Mutating a minibinder against a bacterial methylation subunit

The target was a putative type III restriction-modification system methylation subunit from bacteria.

Target sequence: MCWKKANLDLFVDNIKPDRTPEDLLFQVMLDWGVDLALPIAKQSIQGKDVFFVDGNVLTACFDASGSIDETFVKELAKLQPLRVVFRDAGFKNSAVKINVEQIFKLMSPVTEVKCI

Starting binder sequence: SEAERLLERAKRKYRRARRNFRKFLRRNAKSEEKRERLRRIFREHFRKELRKYQKSERELEEFMNQ

All structures and effects on binding described here were computed, and none was measured.

The first mutant, Lys34Arg, was predicted to leave binding essentially unchanged. Lys34, in the binder's second helix, only grazed the target's Glu22 and Asp23, whereas arginine formed a salt bridge with Asp23. That aspartate was already paired with the binder's Arg37, so another positive partner may have had little to add. The starting design remained the baseline.

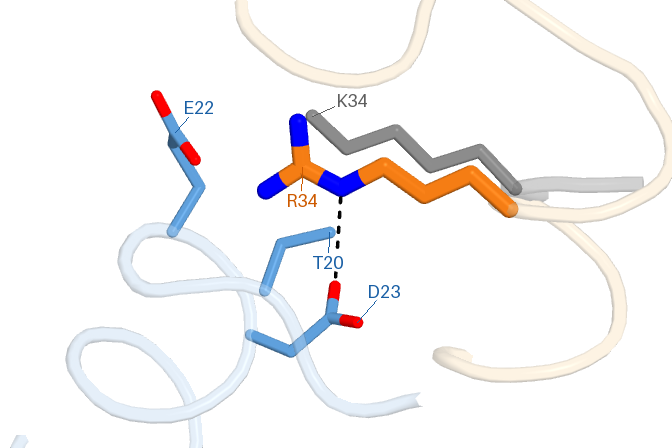
Lys34Arg is shown near the target's Thr20, Glu22 and Asp23, with the old side chain in gray, the new one in orange and target residues in blue. Dashes in these pictures mark polar contacts in a single prediction; the text goes by what most predictions agree on, which may be fewer bonds.

Arg37Gln and Phe42His, made together in the second helix, were computed to be highly unfavorable. In the baseline, Arg37 formed its salt bridge with the target's Asp23, and Phe42 rested on a hydrophobic patch made of the target's Phe26, Leu30 and Leu36. The mutant could not be placed reliably on the target. Losing a charge pair and putting a polar ring on that patch could each have been costly, but their effects could not be separated. Neither mutation was kept.

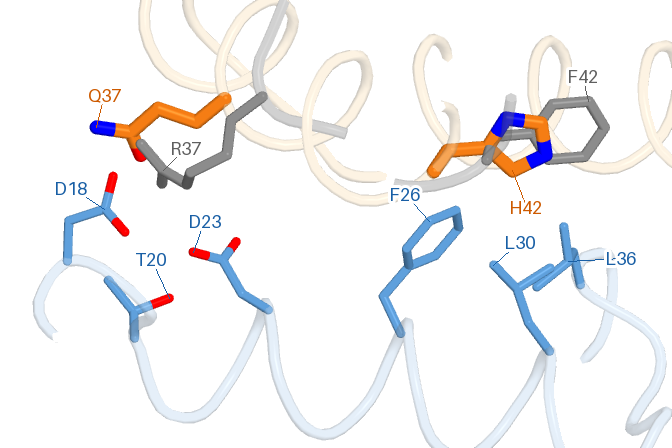
Arg37Gln and Phe42His are overlaid on the earlier design's pose, with the target's Asp23, Phe26, Leu30 and Leu36 among the residues drawn.

Phe24Met, in the first helix, was predicted to weaken binding and was set aside. The phenylalanine lay against the target's Phe26, Leu36 and Ile40. Methionine still reached Phe26 and Leu36 but no longer met Ile40. Although both side chains are hydrophobic, a slender, flexible chain probably filled this space less completely than a flat ring.

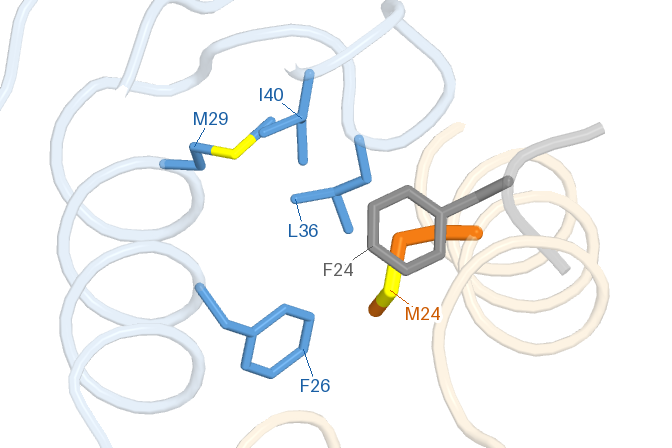
Phe24Met is shown with the target's Phe26, Met29, Leu36 and Ile40.

A large loss of binding was predicted for Phe46Val, which was also dropped. Phe46, in the second helix, made only glancing contact with the target's Leu30, and valine made no lasting contact. The binder's Phe42, one helical turn away, also lost its packing against the target's Leu36. Phe46 may therefore have served as a support for neighboring interface residues, a role that its direct contacts would not reveal.

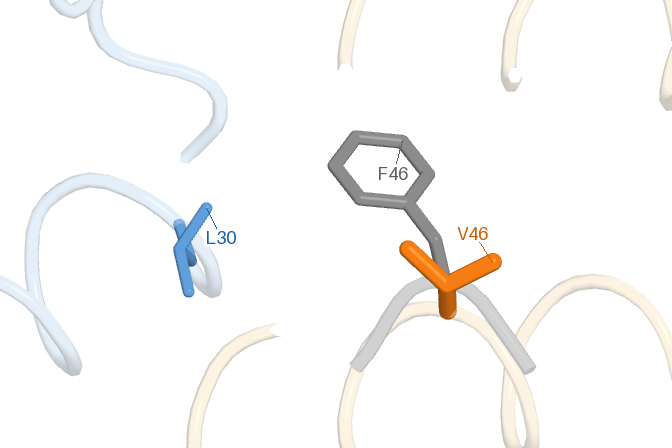
Phe46Val is shown beside the target's Leu30.

Lys23Val was computed to be favorable. The lysine, in the first helix, scarcely reached the target's Ala37, but valine packed against this loop residue. Alanine offers only a methyl group as its side chain, and a compact nonpolar partner plausibly suited it better than a long, charged one. This mutant became the baseline.

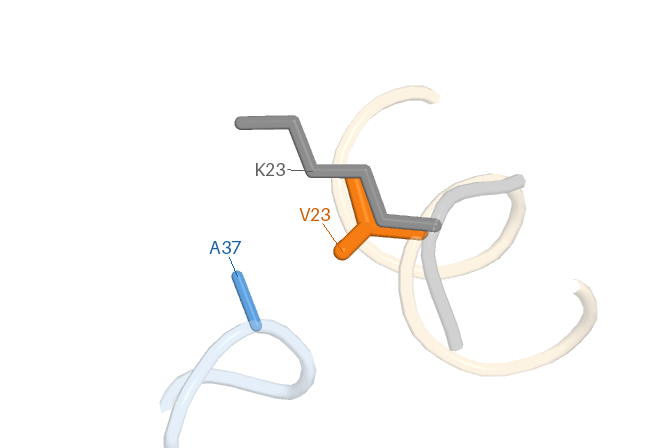
Lys23Val is shown next to the target's Ala37.

With Leu38Ile, the computed effect was neutral. The binder's Leu38, in the second helix, sat against the target's Phe26, and isoleucine kept that contact while also touching the target's Asp23. The two isomers apparently covered the aromatic ring about equally well, and a hydrocarbon has little to offer a carboxylate. Leucine stayed in the baseline.

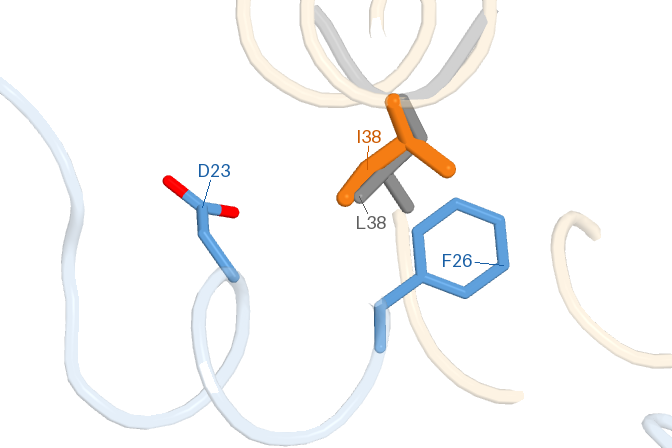
Leu38Ile is shown with the target's Asp23 and Phe26.

Ala17Leu was predicted to weaken binding sharply and was not retained. Ala17, in the first helix, just brushed the target's Leu36, and leucine did no more despite its size. Meanwhile, the binder's Val23 lost its hold on the target's Ala37. The added hydrophobic bulk may have shifted the helix against the target loop without finding a place to pack, although the contacts only partly explained so large an effect.

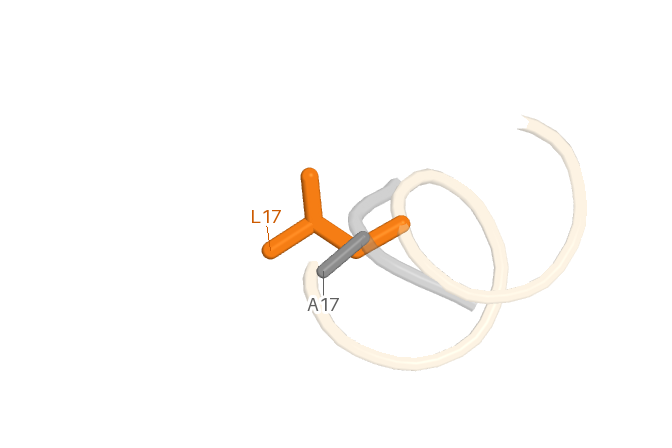
Ala17Leu is shown with no target residue near enough to be drawn.

The mutation Arg27Tyr was computed to be strongly unfavorable. From the first helix, Arg27 donated a hydrogen bond to the backbone of the target's Ala37, whereas tyrosine formed no persistent contact. The binder's Val23 also came away from Ala37, and its Phe42 from the target's Leu36. Arginine's long, flexible side chain seemed to tether the helix to this loop in a way that a rigid ring could not, and it was kept.

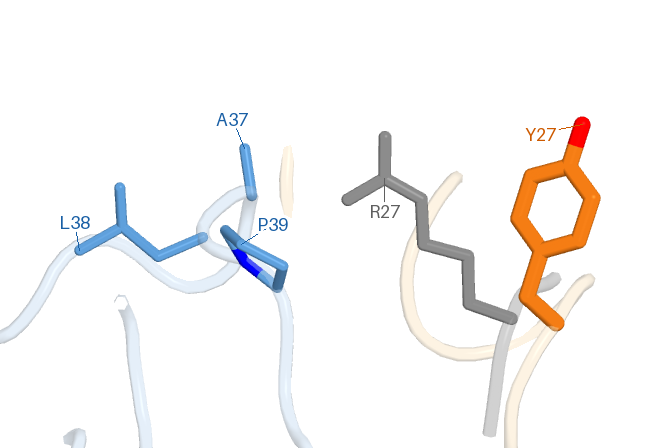
Arg27Tyr is shown near the target's Ala37, Leu38 and Pro39.

Phe24Ile was predicted to weaken binding severely, and the baseline stood. Where the phenylalanine had spanned the target's Phe26, Leu36 and Ile40, no isoleucine contacts could be assigned, because the modelled complex was too uncertain. Isoleucine is shorter and branches close to the backbone, so it probably lacked the reach this site required.

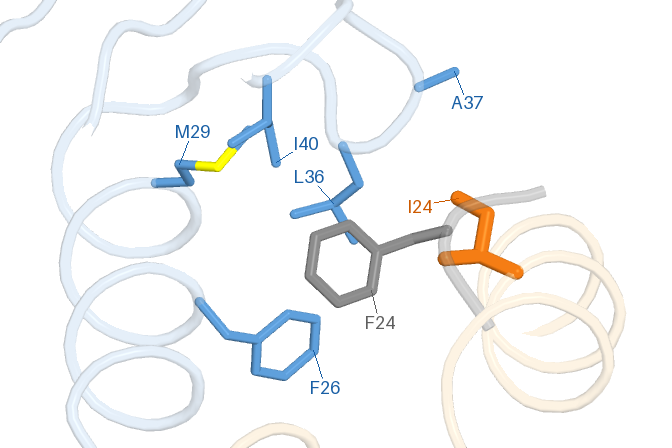
Phe24Ile is shown with the target's Phe26, Met29, Leu36, Ala37 and Ile40.

The charge reversal Arg37Glu was computed to be unfavorable and was discarded. It replaced the salt bridge to the target's Asp23 with a negative charge close to that same aspartate. The binder's Lys34 took over the pairing with Asp23, but its Ile41 lost contact with the target's Arg19. Repulsion between the carboxylates was the likely cause, and the substitute salt bridge did not appear to make up for it.

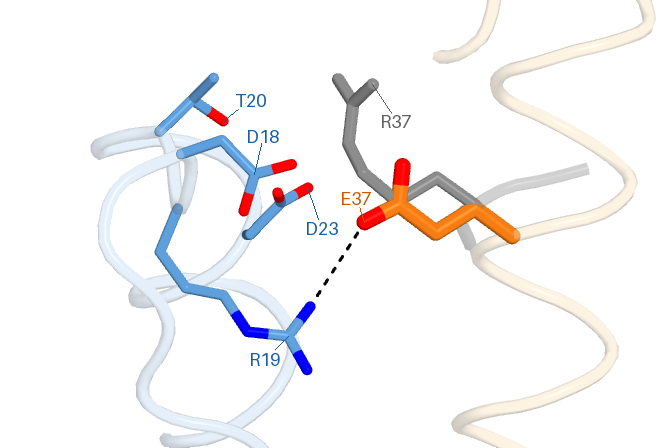
Arg37Glu is shown with the target's Asp18, Arg19, Thr20 and Asp23.

Ala17Gln was predicted to strengthen binding. In place of alanine's marginal contact with the target's Leu36, glutamine packed against that residue and hydrogen-bonded to the backbone of both Val34 and Leu36 in the target loop. Since leucine had fared poorly here, size alone was an unlikely explanation. Loops often leave backbone groups exposed, and an amide can pair with them as a hydrocarbon cannot. Gln17 joined Val23 in the baseline.

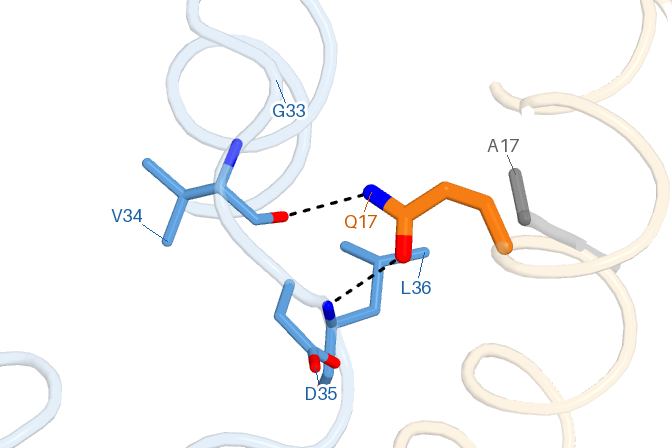
Ala17Gln is shown beside the target's Gly33, Val34, Asp35 and Leu36.

For His45Met, the computed effect was markedly unfavorable. In the current baseline, His45 of the second helix packed against the target's Leu30 and Asp31, with hydrogen bonds to the Leu30 backbone and to Asp31. Methionine touched those residues as well as the target's Leu10 and Gln27, and the binder's Ile41 also reached Gln27, but the hydrogen bonds were gone. Broader packing seemed a poor substitute for specific polar contacts, and histidine was retained.

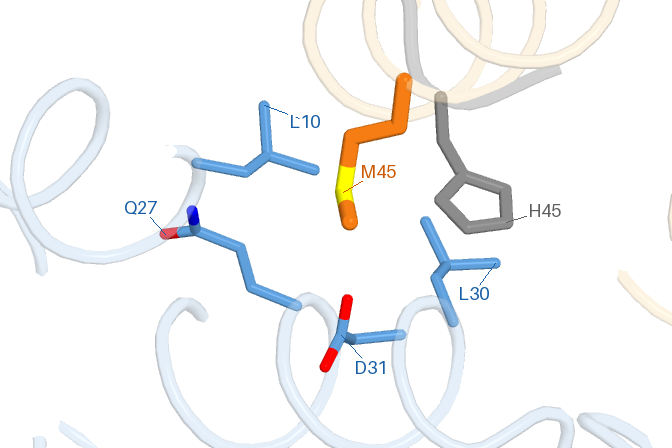
His45Met is shown with the target's Leu10, Gln27, Leu30 and Asp31.

Phe24Ile, now made in the baseline containing Gln17, was again predicted to weaken binding greatly and was rejected. This time contacts could be assigned: isoleucine touched the target's Leu36 but missed Phe26 and Ile40. The binder's Phe21 lost its contact with Leu36, and its Val23 and Arg27 both let go of the target's Ala37, although its Ile41 gained a contact with the target's Gln27. This pattern suggested that Phe24 helped seat the whole first helix.

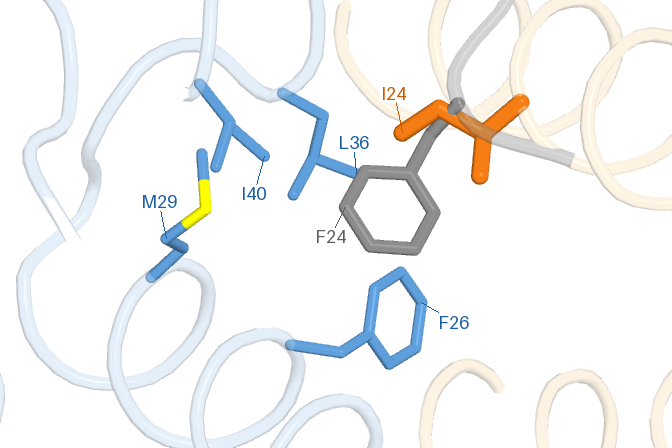
Phe24Ile is shown with the target's Phe26, Met29, Leu36 and Ile40.

Phe24Trp was computed to be very unfavorable. The larger ring kept the target's Phe26 and Ile40 and reached Leu25 and Met29, but gave up Leu36. The binder's Val23 and Arg27 lost their contacts with the target's Ala37, and its Arg37 stopped packing on the target's Asp23. New contacts from Gln17 to the target's Asp35 and from Lys34 to Asp23 did not compensate. Taken with methionine and isoleucine, this result implied a site closely matched to the shape of phenylalanine, which stayed.

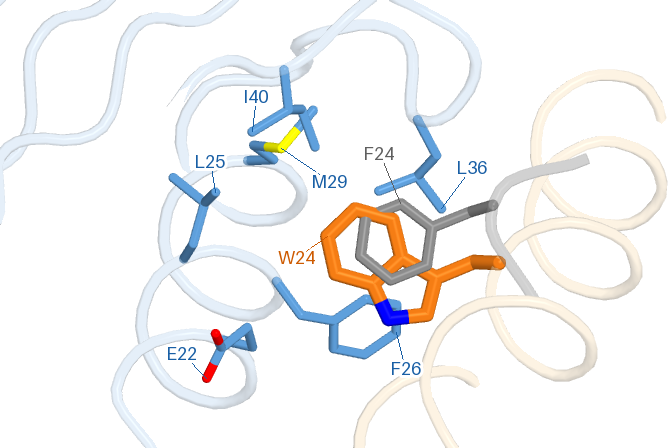
Phe24Trp is shown among the target's Glu22, Leu25, Phe26, Met29, Leu36 and Ile40.

Glu44His made no appreciable difference to predicted binding and was not carried forward. Neither side chain at this position in the second helix stayed in contact with the target. The binder's Arg37 lost its packing on the target's Asp23, and its His45 lost the hydrogen bond to the target's Asp31, suggesting that those particular contacts were dispensable.

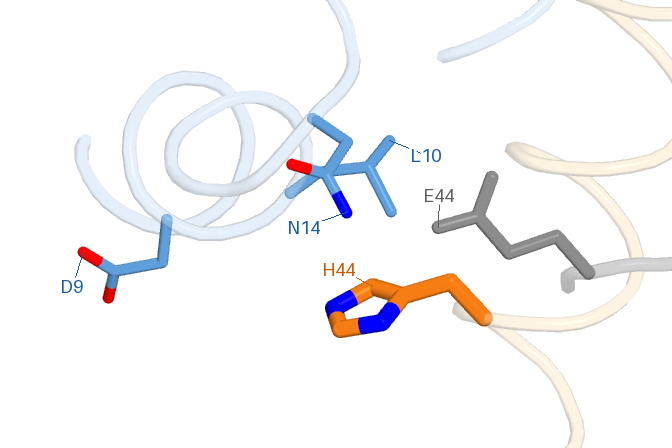
Glu44His is shown with the target's Asp9, Leu10 and Asn14.

Together, Phe21Leu and Leu38Phe were predicted to strengthen binding. Leu21, in the first helix, preserved the contacts that phenylalanine had made with the target's Phe26 and Leu36. Phe38, in the second, remained against Phe26 and extended to the target's Glu22. The binder's Arg37 packed less on the target's Asp23 but kept that salt bridge and added one to Asp18. Moving an aromatic ring from one helix to the other may have improved the fit around Phe26, though neither mutation was tested alone. Both entered the baseline.

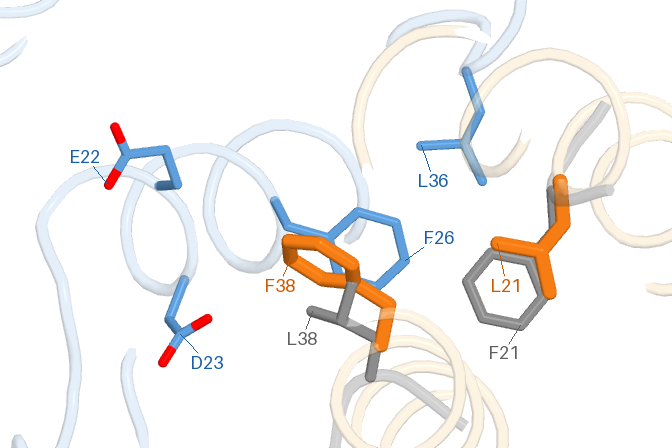
Phe21Leu and Leu38Phe are shown with the target's Glu22, Asp23, Phe26 and Leu36.

Arg37Phe was computed to be roughly neutral. Arginine's salt bridges to the target's Asp18 and Asp23 gave way to ring packing against the target's Arg19 and Asp23. The binder's Lys34 paired with Asp23, while its Phe38 lost contact with the target's Glu22. A positive charge was thus apparently not essential at position 37, perhaps because the lysine could stand in and phenylalanine, unlike glutamate, brought no repulsion. The baseline kept arginine.

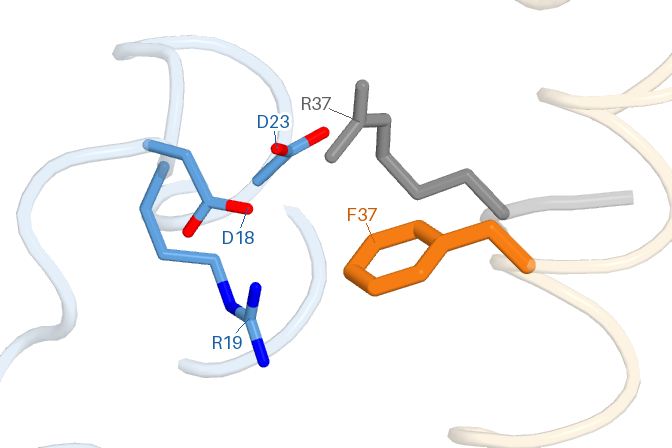
Arg37Phe is shown with the target's Asp18, Arg19 and Asp23.

His45Tyr left predicted binding about where it was and was not adopted. Tyrosine preserved the hydrogen bond to the backbone of the target's Leu30 and packed against Leu30 and Asp31, though it made no hydrogen bond to Asp31. The binder's Arg37 regained its packing on the target's Asp23 and lost its salt bridge to Asp18. Histidine and tyrosine both offer a ring and a hydrogen-bond donor, which may explain why they were interchangeable where methionine was not.

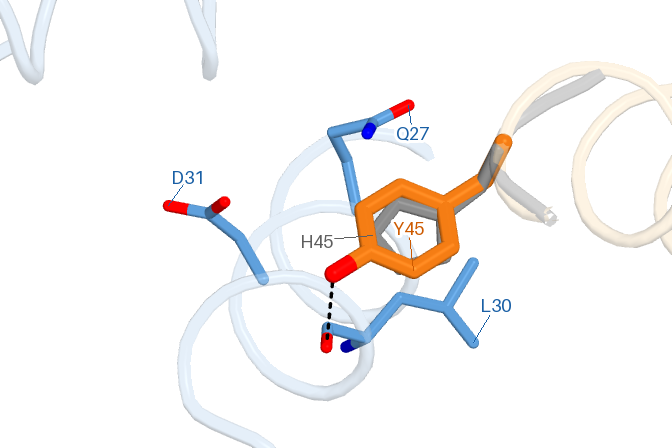
His45Tyr is shown with the target's Gln27, Leu30 and Asp31.

The best design overall carried Ala17Gln, Phe21Leu, Lys23Val and Leu38Phe. It was predicted to bind far more strongly than the starting design, and its interface was modelled with confidence.

Final binder sequence: SEAERLLERAKRKYRRQRRNLRVFLRRNAKSEEKRERFRRIFREHFRKELRKYQKSERELEEFMNQ

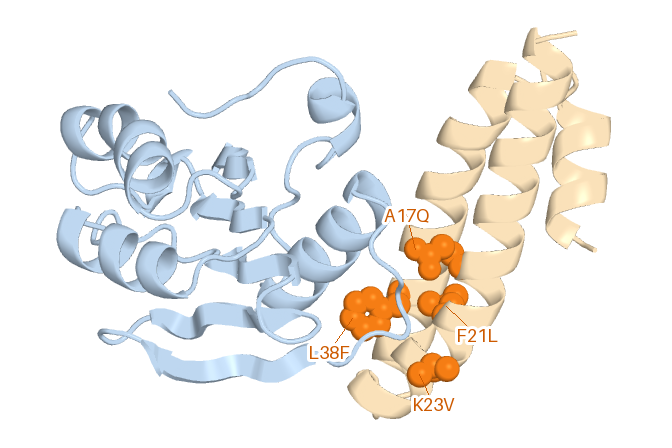
The final complex is shown with the target in pale blue, the binder in pale orange and the side chains that differ from the start as orange spheres.

The predictions favored a binder that covered the target's hydrophobic patch of Phe26, Leu30, Leu36 and Ile40 with well-fitted nonpolar side chains. Phenylalanine was preferred at binder position 24 over every alternative tried, and Leu21 with Phe38 was a favored pair. Ile41 and Phe42 completed this surface, although neither was varied alone, and Phe46 appeared to support it.

Around that patch, the predictions favored hydrogen bonds to the target's backbone: from glutamine at position 17 to Val34 and Leu36, from arginine at 27 to Ala37, and from histidine or tyrosine at 45 to Leu30. A compact valine at position 23 suited the target's Ala37, while the binder's Asn20, never mutated, hydrogen-bonded to the target's Asp35. Near the target's Asp18 and Asp23, position 37 accepted either arginine or phenylalanine, and the mutations tried at 34 and 44 made little difference. The changes to avoid, by these predictions, were a negative charge at 37, a smaller or larger side chain at 24, valine at 46, tyrosine at 27, and side chains at 17 or 45 that could not hydrogen-bond to the target's backbone.